# A nanobody against a bacterial GIY-YIG nuclease family protein

The binder covers a surface where a strand of the target, a bacterial GIY-YIG nuclease family protein, runs beside its helices. This surface offers exposed backbone, acidic side chains and a hydrophobic patch.

Target sequence: MVARMKHFVYILWSERLGRYYCGESGDVEKRLTVHNNCGYKYTTKGIPWVMIRVFEVADRSEARLLERKIKKRGIKRFLEAIE

Starting nanobody: QVQLVESGGGLVQAGGSLRLSCAVSGRTFRRHHMGWFRQAPGKEREFVAGINPLTDVTYVADSAKGRFTISRDNAKNSVYLQMDSLKPEDTALYYCAALNIYSGAGYWRPDSVDYWGQGTQVTVSS

Structure prediction before any mutation:
């Protein structure tokens, strides 16, 4: 039996920018820490980020599929549709 | 309030087919992973198949791979389990189950299920 690592899609909110961000990771706490410490180039202006939704999926392939669907729909519209 | 109503169970000869249906109340259909578990006499409930409503990716237990197919119909708020090539060991009470889409560890375990249906009996004769 092979242990499978879980994977996640997450949505962050920046009060400073009034904007959402969507990404995927095998370790959401570590990823949030990176976003908030020195950030990535594209998220630095929004520090501090708050993680508002996390979706567990089976693997990275499913995570990238879900991330793509969220971004295509628009993060805010996606959240409204599932709330 | 939340209702999961199974149908389609019955008696069938080995090698035959059955299609189980689960009618799902409104928001639960879109906010939960939907799946099927089964329980044979004297055994624990075990996962059979599930579908993620956000991705439509399906998951099937090893014992059912190649034989069972899960699907859903958004217009009817229904989830289906098509069971082909049935064997006597598939005899069990089959439960529709709803797991929160925000679930963490414990994905597809009985203790992670938010809502259970009443169950529908499937009996496969030799």
């Amino acid at each position: 039996m092979v242990a499978r690592m879980k994977h996640f899609v997450y949505i962050l909110w920046s009060e400073r920018l009034g904007r959402y961000y969507c990404g995927e990771s095998g370790d959401v706490e570590k990823r949030l820490t990176v976003h908030n410490n020195c950030g990535y180039k594209y998220t630095t202006k929004g520090i501090p980020w708050v993680m508002i939704r996390v979706f567990e999926v089976a693997d990275r392939s499913e995570a990238r599929l879900l991330e793509r669907k969220i971004k295509k729909r628009g993060i805010k519209r996606f959240l409204e549709a599932i709330e | 309030q939340v209702q999961l109503v199974e149908s389609g169970g019955g008696l069938v000869q080995a090698g035959g087919s059955l299609r189980l249906s689960c009618a799902v109340s409104g928001r639960t259909f879109r906010r939960h992973h939907m799946g099927w578990f089964r329980q044979a006499p004297g055994k624990e409930r075990e996962f059979v198949a599930g579908i993620n409503p956000l991705t439509d990716v399906t998951y099937v237990a090893d014992s059912a791979k190649g034989r069972f197919t899960i699907s859903r119909d958004n217009a009817k708020n229904s989830v289906y389990l098509q069971m082909d090539s049935l064997k006597p060991e598939d005899t069990a009470l089959y439960y529709c189950a709803a797991l929160n889409i925000y679930s963490g560890a414990g994905y597809w375990r009985p203790d992670s299920v938010d809502y259970w249906g009443q169950g529908t009996q499937v009996t496969v004769s030799s």

Numbering runs sequentially along each chain rather than by an antibody scheme, and residues belong to the binder unless marked as the target's. All structures and binding outcomes here are computed, not measured. Each round alters the parent sequence, meaning the best design so far.

## CDR3 along the target's strand

Round 1 makes G104→S + G106→K. G104 only grazes target K6 and E56, and G106 has no stable partner. The predicted effect on binding, judged against the starting sequence, is an improvement.

S104 forms a backbone-to-backbone hydrogen bond with target E56 and rests against target E56 and V57, while K106 and Y107 meet target A58. Y102 also pairs with the backbone of target E56, although A105 loses its bond to that residue. Replacing flexible glycines may steady the loop along the strand. Both changes carry forward, with their separate contributions unknown.

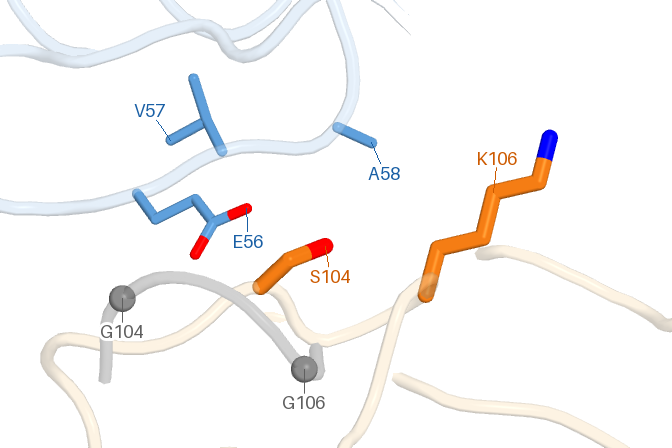
G104→S + G106→K beside target E56, V57 and A58, with old side chains in gray, new ones in orange and target residues in blue. Here and below, any dashes link polar atoms that lie close in one sampled model; a bond that most other predictions lack is treated as absent in the text.

Round 2 tries I101→R + Y107→N. I101 brushes target F55, and Y107 lies against target R4 and A58. The computed call is that binding is sharply down. The variant cannot be placed reliably on the target, and either substitution could be responsible.

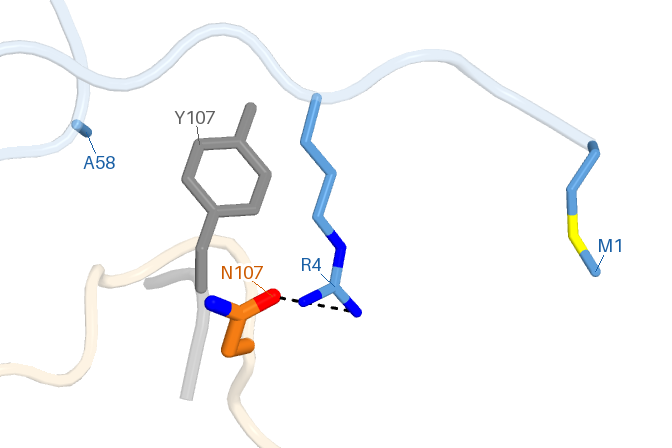
Y107→N with target M1, R4 and A58.

Round 3 combines I101→R + S112→E, changing the isoleucine near target F55 and a serine with no lasting target contact. Compared with the parent sequence, this binder shows a large loss of predicted affinity. Again no dependable complex emerges, which casts suspicion on the shared arginine.

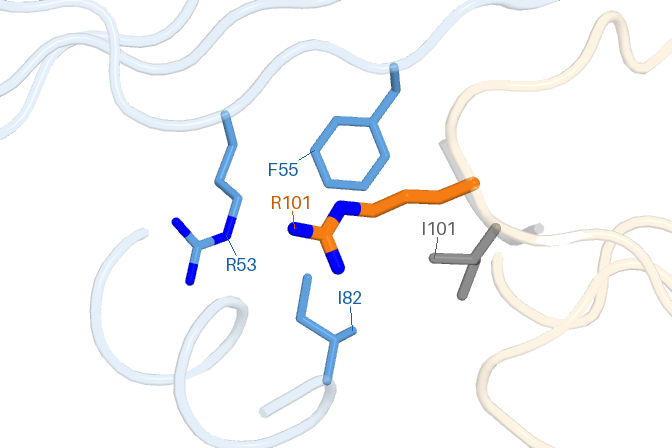
I101→R, overlaid on the parent's pose, with target R53, F55 and I82.

Round 4 takes I101→R alone, at the same light contact with target F55. Modelling suggests that it greatly loosens binding. The arginine is therefore enough to leave the binding mode uncertain, perhaps because a long, charged side chain fits poorly beside a hydrophobic patch. The parent sequence keeps I101.

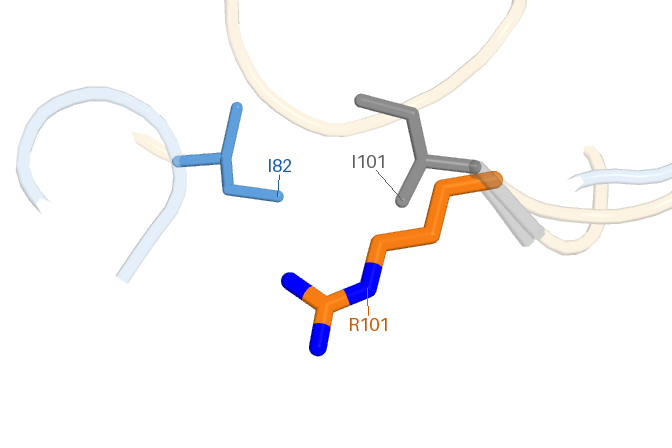
I101→R, overlaid on the parent's pose, beside target I82.

## CDR2 around target E62

Round 5 makes T55→S + Y59→V. Both original residues hydrogen-bond to target E62; T55 also touches target L65 and L66, and Y59 leans on target A58 and E62. Applied to the parent sequence, the pair is predicted to strongly disfavor binding.

There is no trustworthy structure to inspect. Serine lacks threonine's methyl group and valine lacks tyrosine's ring and hydroxyl, so both packing and hydrogen bonding plausibly suffer.

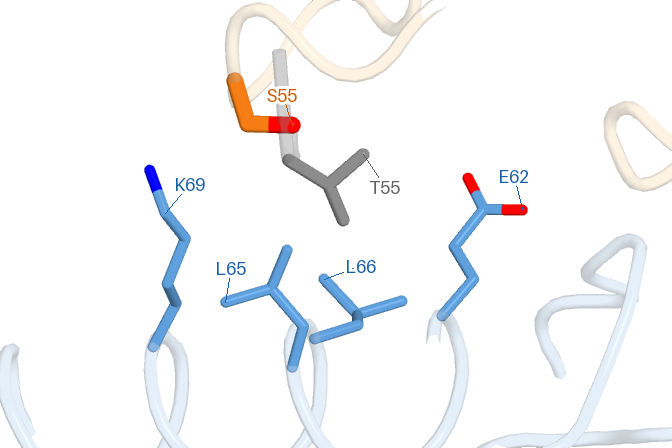
T55→S, overlaid on the parent's pose, with target E62, L65, L66 and K69.

## CDR3 beside target E56

Round 6 looks at S103→N, where the serine only skims target E56. The prediction is that binding stays about the same. N103 is just as peripheral, which may explain the tolerance. Elsewhere, I101 settles onto target F55 and R109 loses a salt bridge to target E56. The change is not kept.

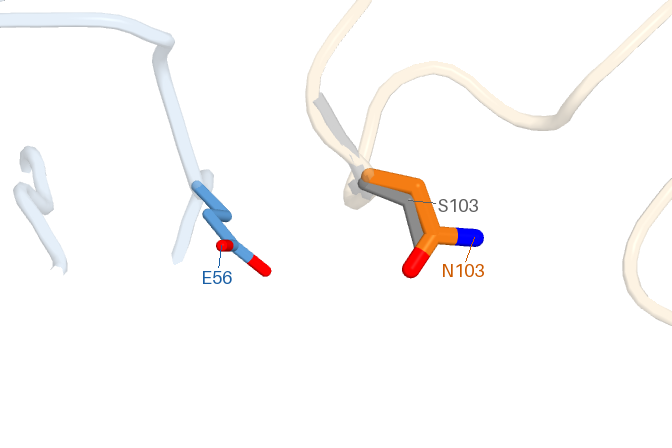
S103→N next to target E56.

Round 7 makes S104→N. The serine pairs with the backbone of target E56 and sits against target E56 and V57. Judged against the parent sequence, the expected effect on binding is an improvement.

N104 keeps that packing and hydrogen-bonds to target E56 and the backbone of target V57. Its longer polar side chain may make up for contacts lost elsewhere, including the R109 salt bridge and the contact of Y107 with target A58. N104 joins the parent sequence.

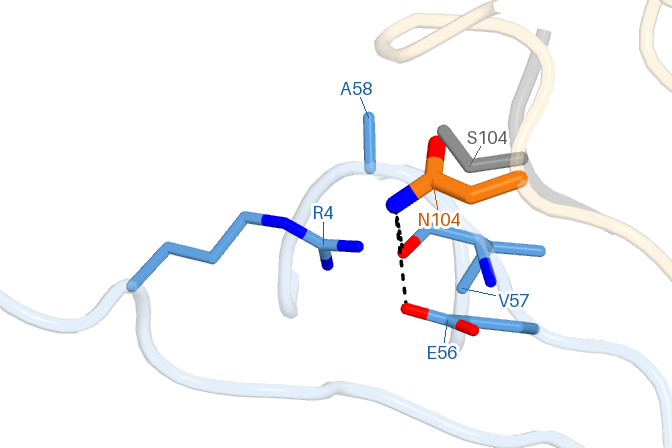
S104→N among target R4, E56, V57 and A58.

## The surface around target F55

Round 8 applies I101→R + Y107→N to the updated parent, in which I101 contacts target F55 and I82, and Y107 contacts target R4. Predicted binding is steeply down. No convincing pose forms, consistent with a nonpolar neighborhood that still resists arginine when N104 is present.

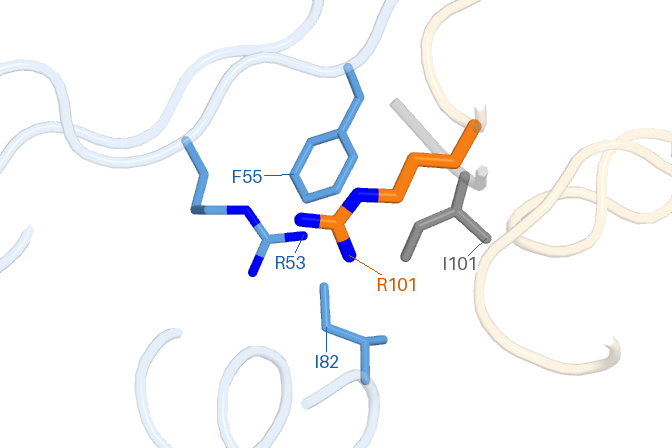
I101→R with target R53, F55 and I82.

Round 9 tries L54→Q + I101→M. L54 nestles among target F55, L66 and F78, and I101 touches target F55 and I82. Relative to the parent sequence, the variant shows a large loss of computed affinity. Its placement is unresolved. Burying a polar amide in the leucine's site is probably costly, though methionine may contribute too.

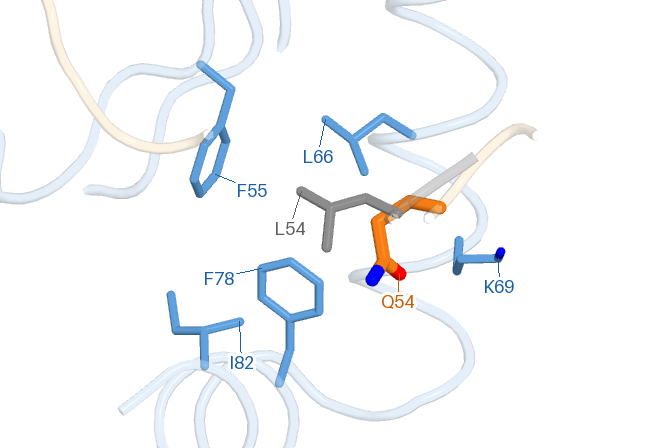
L54→Q with target F55, L66, K69, F78 and I82.

Round 10 makes L54→S + Y59→N. L54 covers the same hydrophobic patch, while Y59 touches target A58 and bonds to target E62. The model suggests much looser binding than for the parent sequence, and settles on no clear arrangement. These smaller polar residues may leave the patch uncovered and the glutamate out of reach.

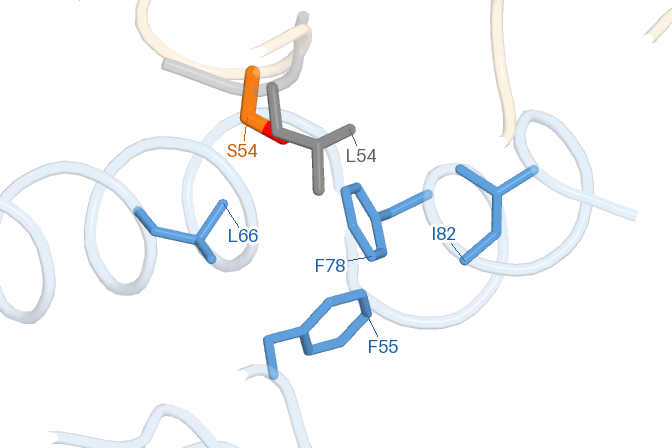
L54→S, overlaid on the parent's pose, with target F55, L66, F78 and I82.

Round 11 pairs R31→W + Y102→V. In CDR1, R31 rests on target E83. Y102 lies against target R53 and F55, hydrogen-bonds to that arginine, and pairs with the backbone of target E56. The changes are expected to disfavor binding heavily.

The complex is too uncertain to show new contacts. Valine cannot match tyrosine's reach or its hydroxyl, a plausible cause, but the bulky tryptophan is not tested separately.

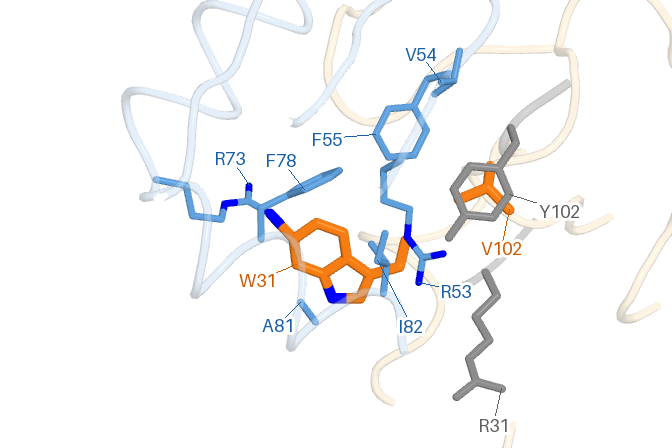
R31→W + Y102→V with target residues including R53, F55, F78 and I82.

## CDR2 and CDR3 across the strand and helix

Round 12 makes P53→V + N104→S. P53 has no persistent target contact, while N104 touches and hydrogen-bonds to target E56 and V57. The prediction is enhanced binding, and both changes enter the parent sequence.

V53 also lacks a steady partner, and S104 simply rests on target E56. However, N52 and Y59 now press against target E62, and Y107 regains target A58. This design differs from the round 1 design only by V53, so valine is the likely source of the gain. It may act indirectly, letting CDR2 settle without proline's backbone constraint.

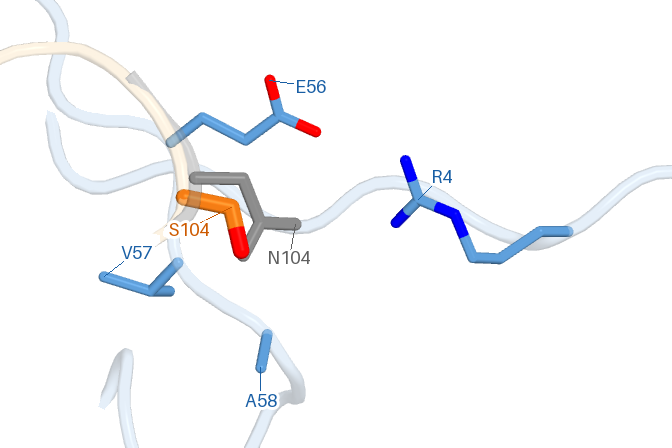
N104→S among target R4, E56, V57 and A58.

Round 13 tries S103→P + S104→K. S103 grazes target E56, and S104 sits against it. The computed effect on binding, against the new parent, is a large reduction.

The binder shifts: P103 meets target V54, K104 finds no stable partner, N52 and Y59 lose their packing against target E62, and T55 leaves target L65. A stiffer backbone or a longer side chain in CDR3 may thus disturb CDR2 as well.

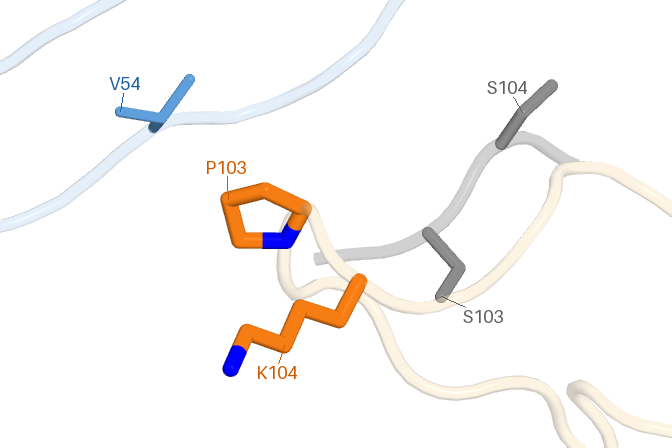
S103→P + S104→K near target V54, with the old binder overlaid on the new pose.

Round 14 isolates Y59→G. The tyrosine contacts target A58 and E62 and hydrogen-bonds to the latter. Modelled binding is far down.

G59 makes no lasting contact, N52 stops packing against target E62, and R109 loses its salt bridge to target E56. Together with the valine and asparagine variants, this suggests that the position needs a long aromatic side chain able to bond to the glutamate.

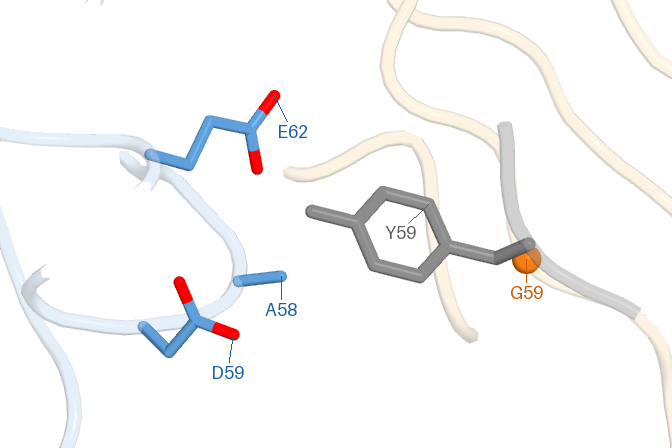
Y59→G with target A58, D59 and E62.

Round 15 combines L54→F + S104→G. L54 contacts target F55, L66 and F78, and S104 contacts target E56. Compared with the parent sequence, predicted affinity falls greatly.

F54 keeps the leucine's partners and adds target I82, but G104 hardly reaches target E56. Y102 loses its hydrogen bond to target R53, and R31 leaves target E83. The larger ring may displace neighboring loops, or glycine may slacken CDR3; the pair does not distinguish these explanations.

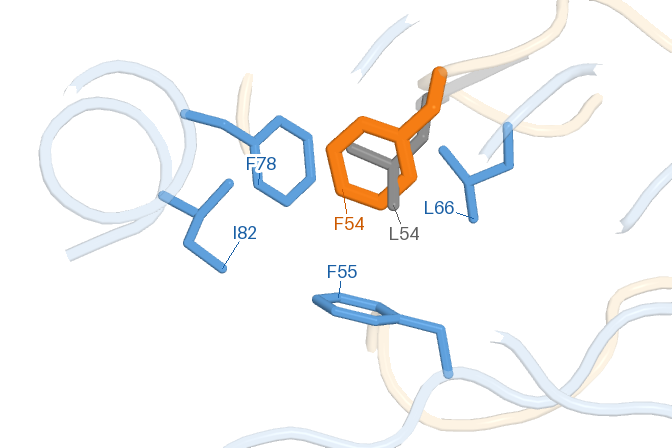
L54→F among target F55, L66, F78 and I82.

Round 16 makes Y107→H, where tyrosine spans target R4 and A58. The modelled complex suggests looser binding, a plain loss though milder than the preceding one. H107 retains only target R4, probably because its smaller ring cannot cover both residues. R31 gains contacts with target I82, apparently too little to compensate, and Y107 stays.

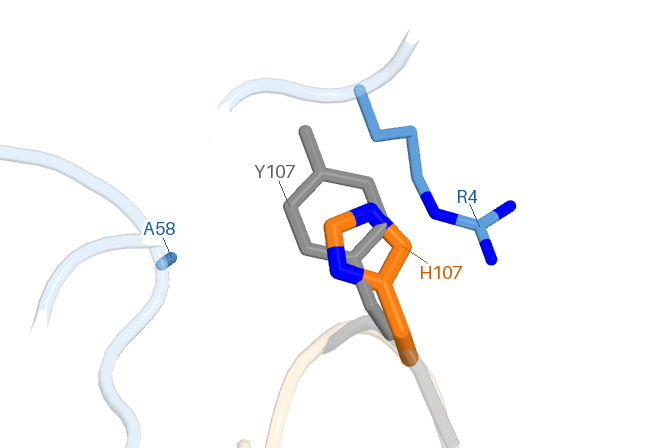
Y107→H with target R4 and A58.

Round 17 tries T55→K + V57→G in CDR2. T55 bonds to target E62 and fits against target E62, L65 and L66, while the binder's V57 also touches that glutamate. Applied to the parent sequence, the pair strongly disfavors predicted binding.

No reliable pose results. Although lysine complements glutamate in charge, it may be too long for this site, and glycine removes a packing side chain.

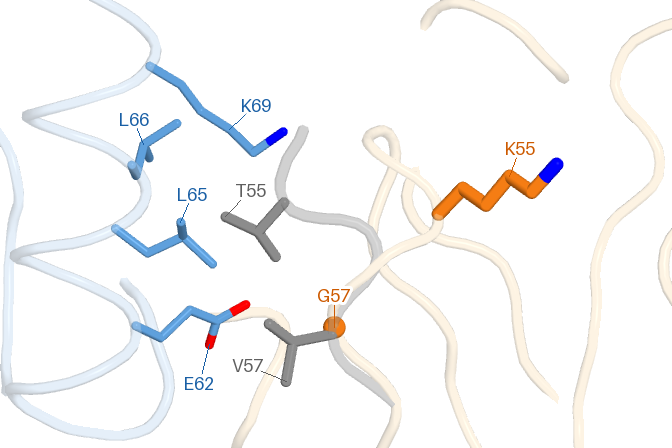
T55→K + V57→G, overlaid on the parent's pose, with target E62, L65, L66 and K69.

## The whole interface

The best design comes from round 12 and carries P53→V + G104→S + G106→K. It is predicted to bind far better than the starting nanobody, with a confidently modelled interface.

Final sequence: QVQLVESGGGLVQAGGSLRLSCAVSGRTFRRHHMGWFRQAPGKEREFVAGINVLTDVTYVADSAKGRFTISRDNAKNSVYLQMDSLKPEDTALYYCAALNIYSSAKYWRPDSVDYWGQGTQVTVSS

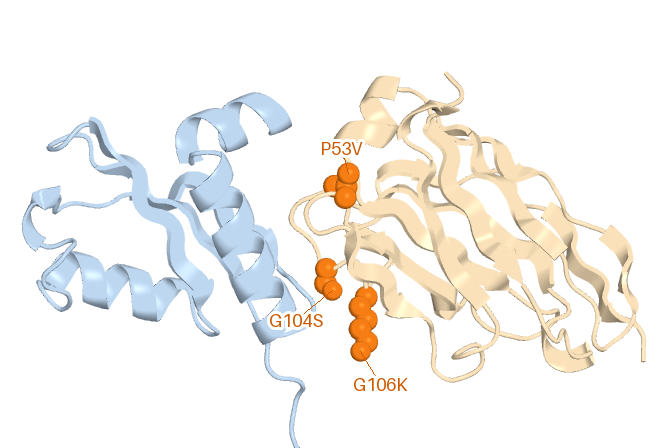
The final complex, with the target in pale blue, the binder in pale orange and side chains that differ from the start as orange spheres.

In CDR2, the predictions favor surrounding target E62 with hydrogen bonds from N52, T55 and Y59, backed by packing from the binder's V57. They favor an aliphatic L54 on target F55, L66 and F78, and valine over proline at position 53. In CDR3, they favor a nonpolar I101 near target I82, Y102 along the strand, and Y107 across target R4 and A58. A small polar serine or asparagine suits position 104 beside target E56, while K106 rests on target A58 and R109 forms a salt bridge to target E56.

Single changes argue against arginine at 101, glycine at 59 and histidine at 107. Paired changes, with less certain attribution, argue against polar or bulkier residues at 54, replacing T55, trimming the binder's V57 or Y102, and putting proline and lysine at 103 and 104.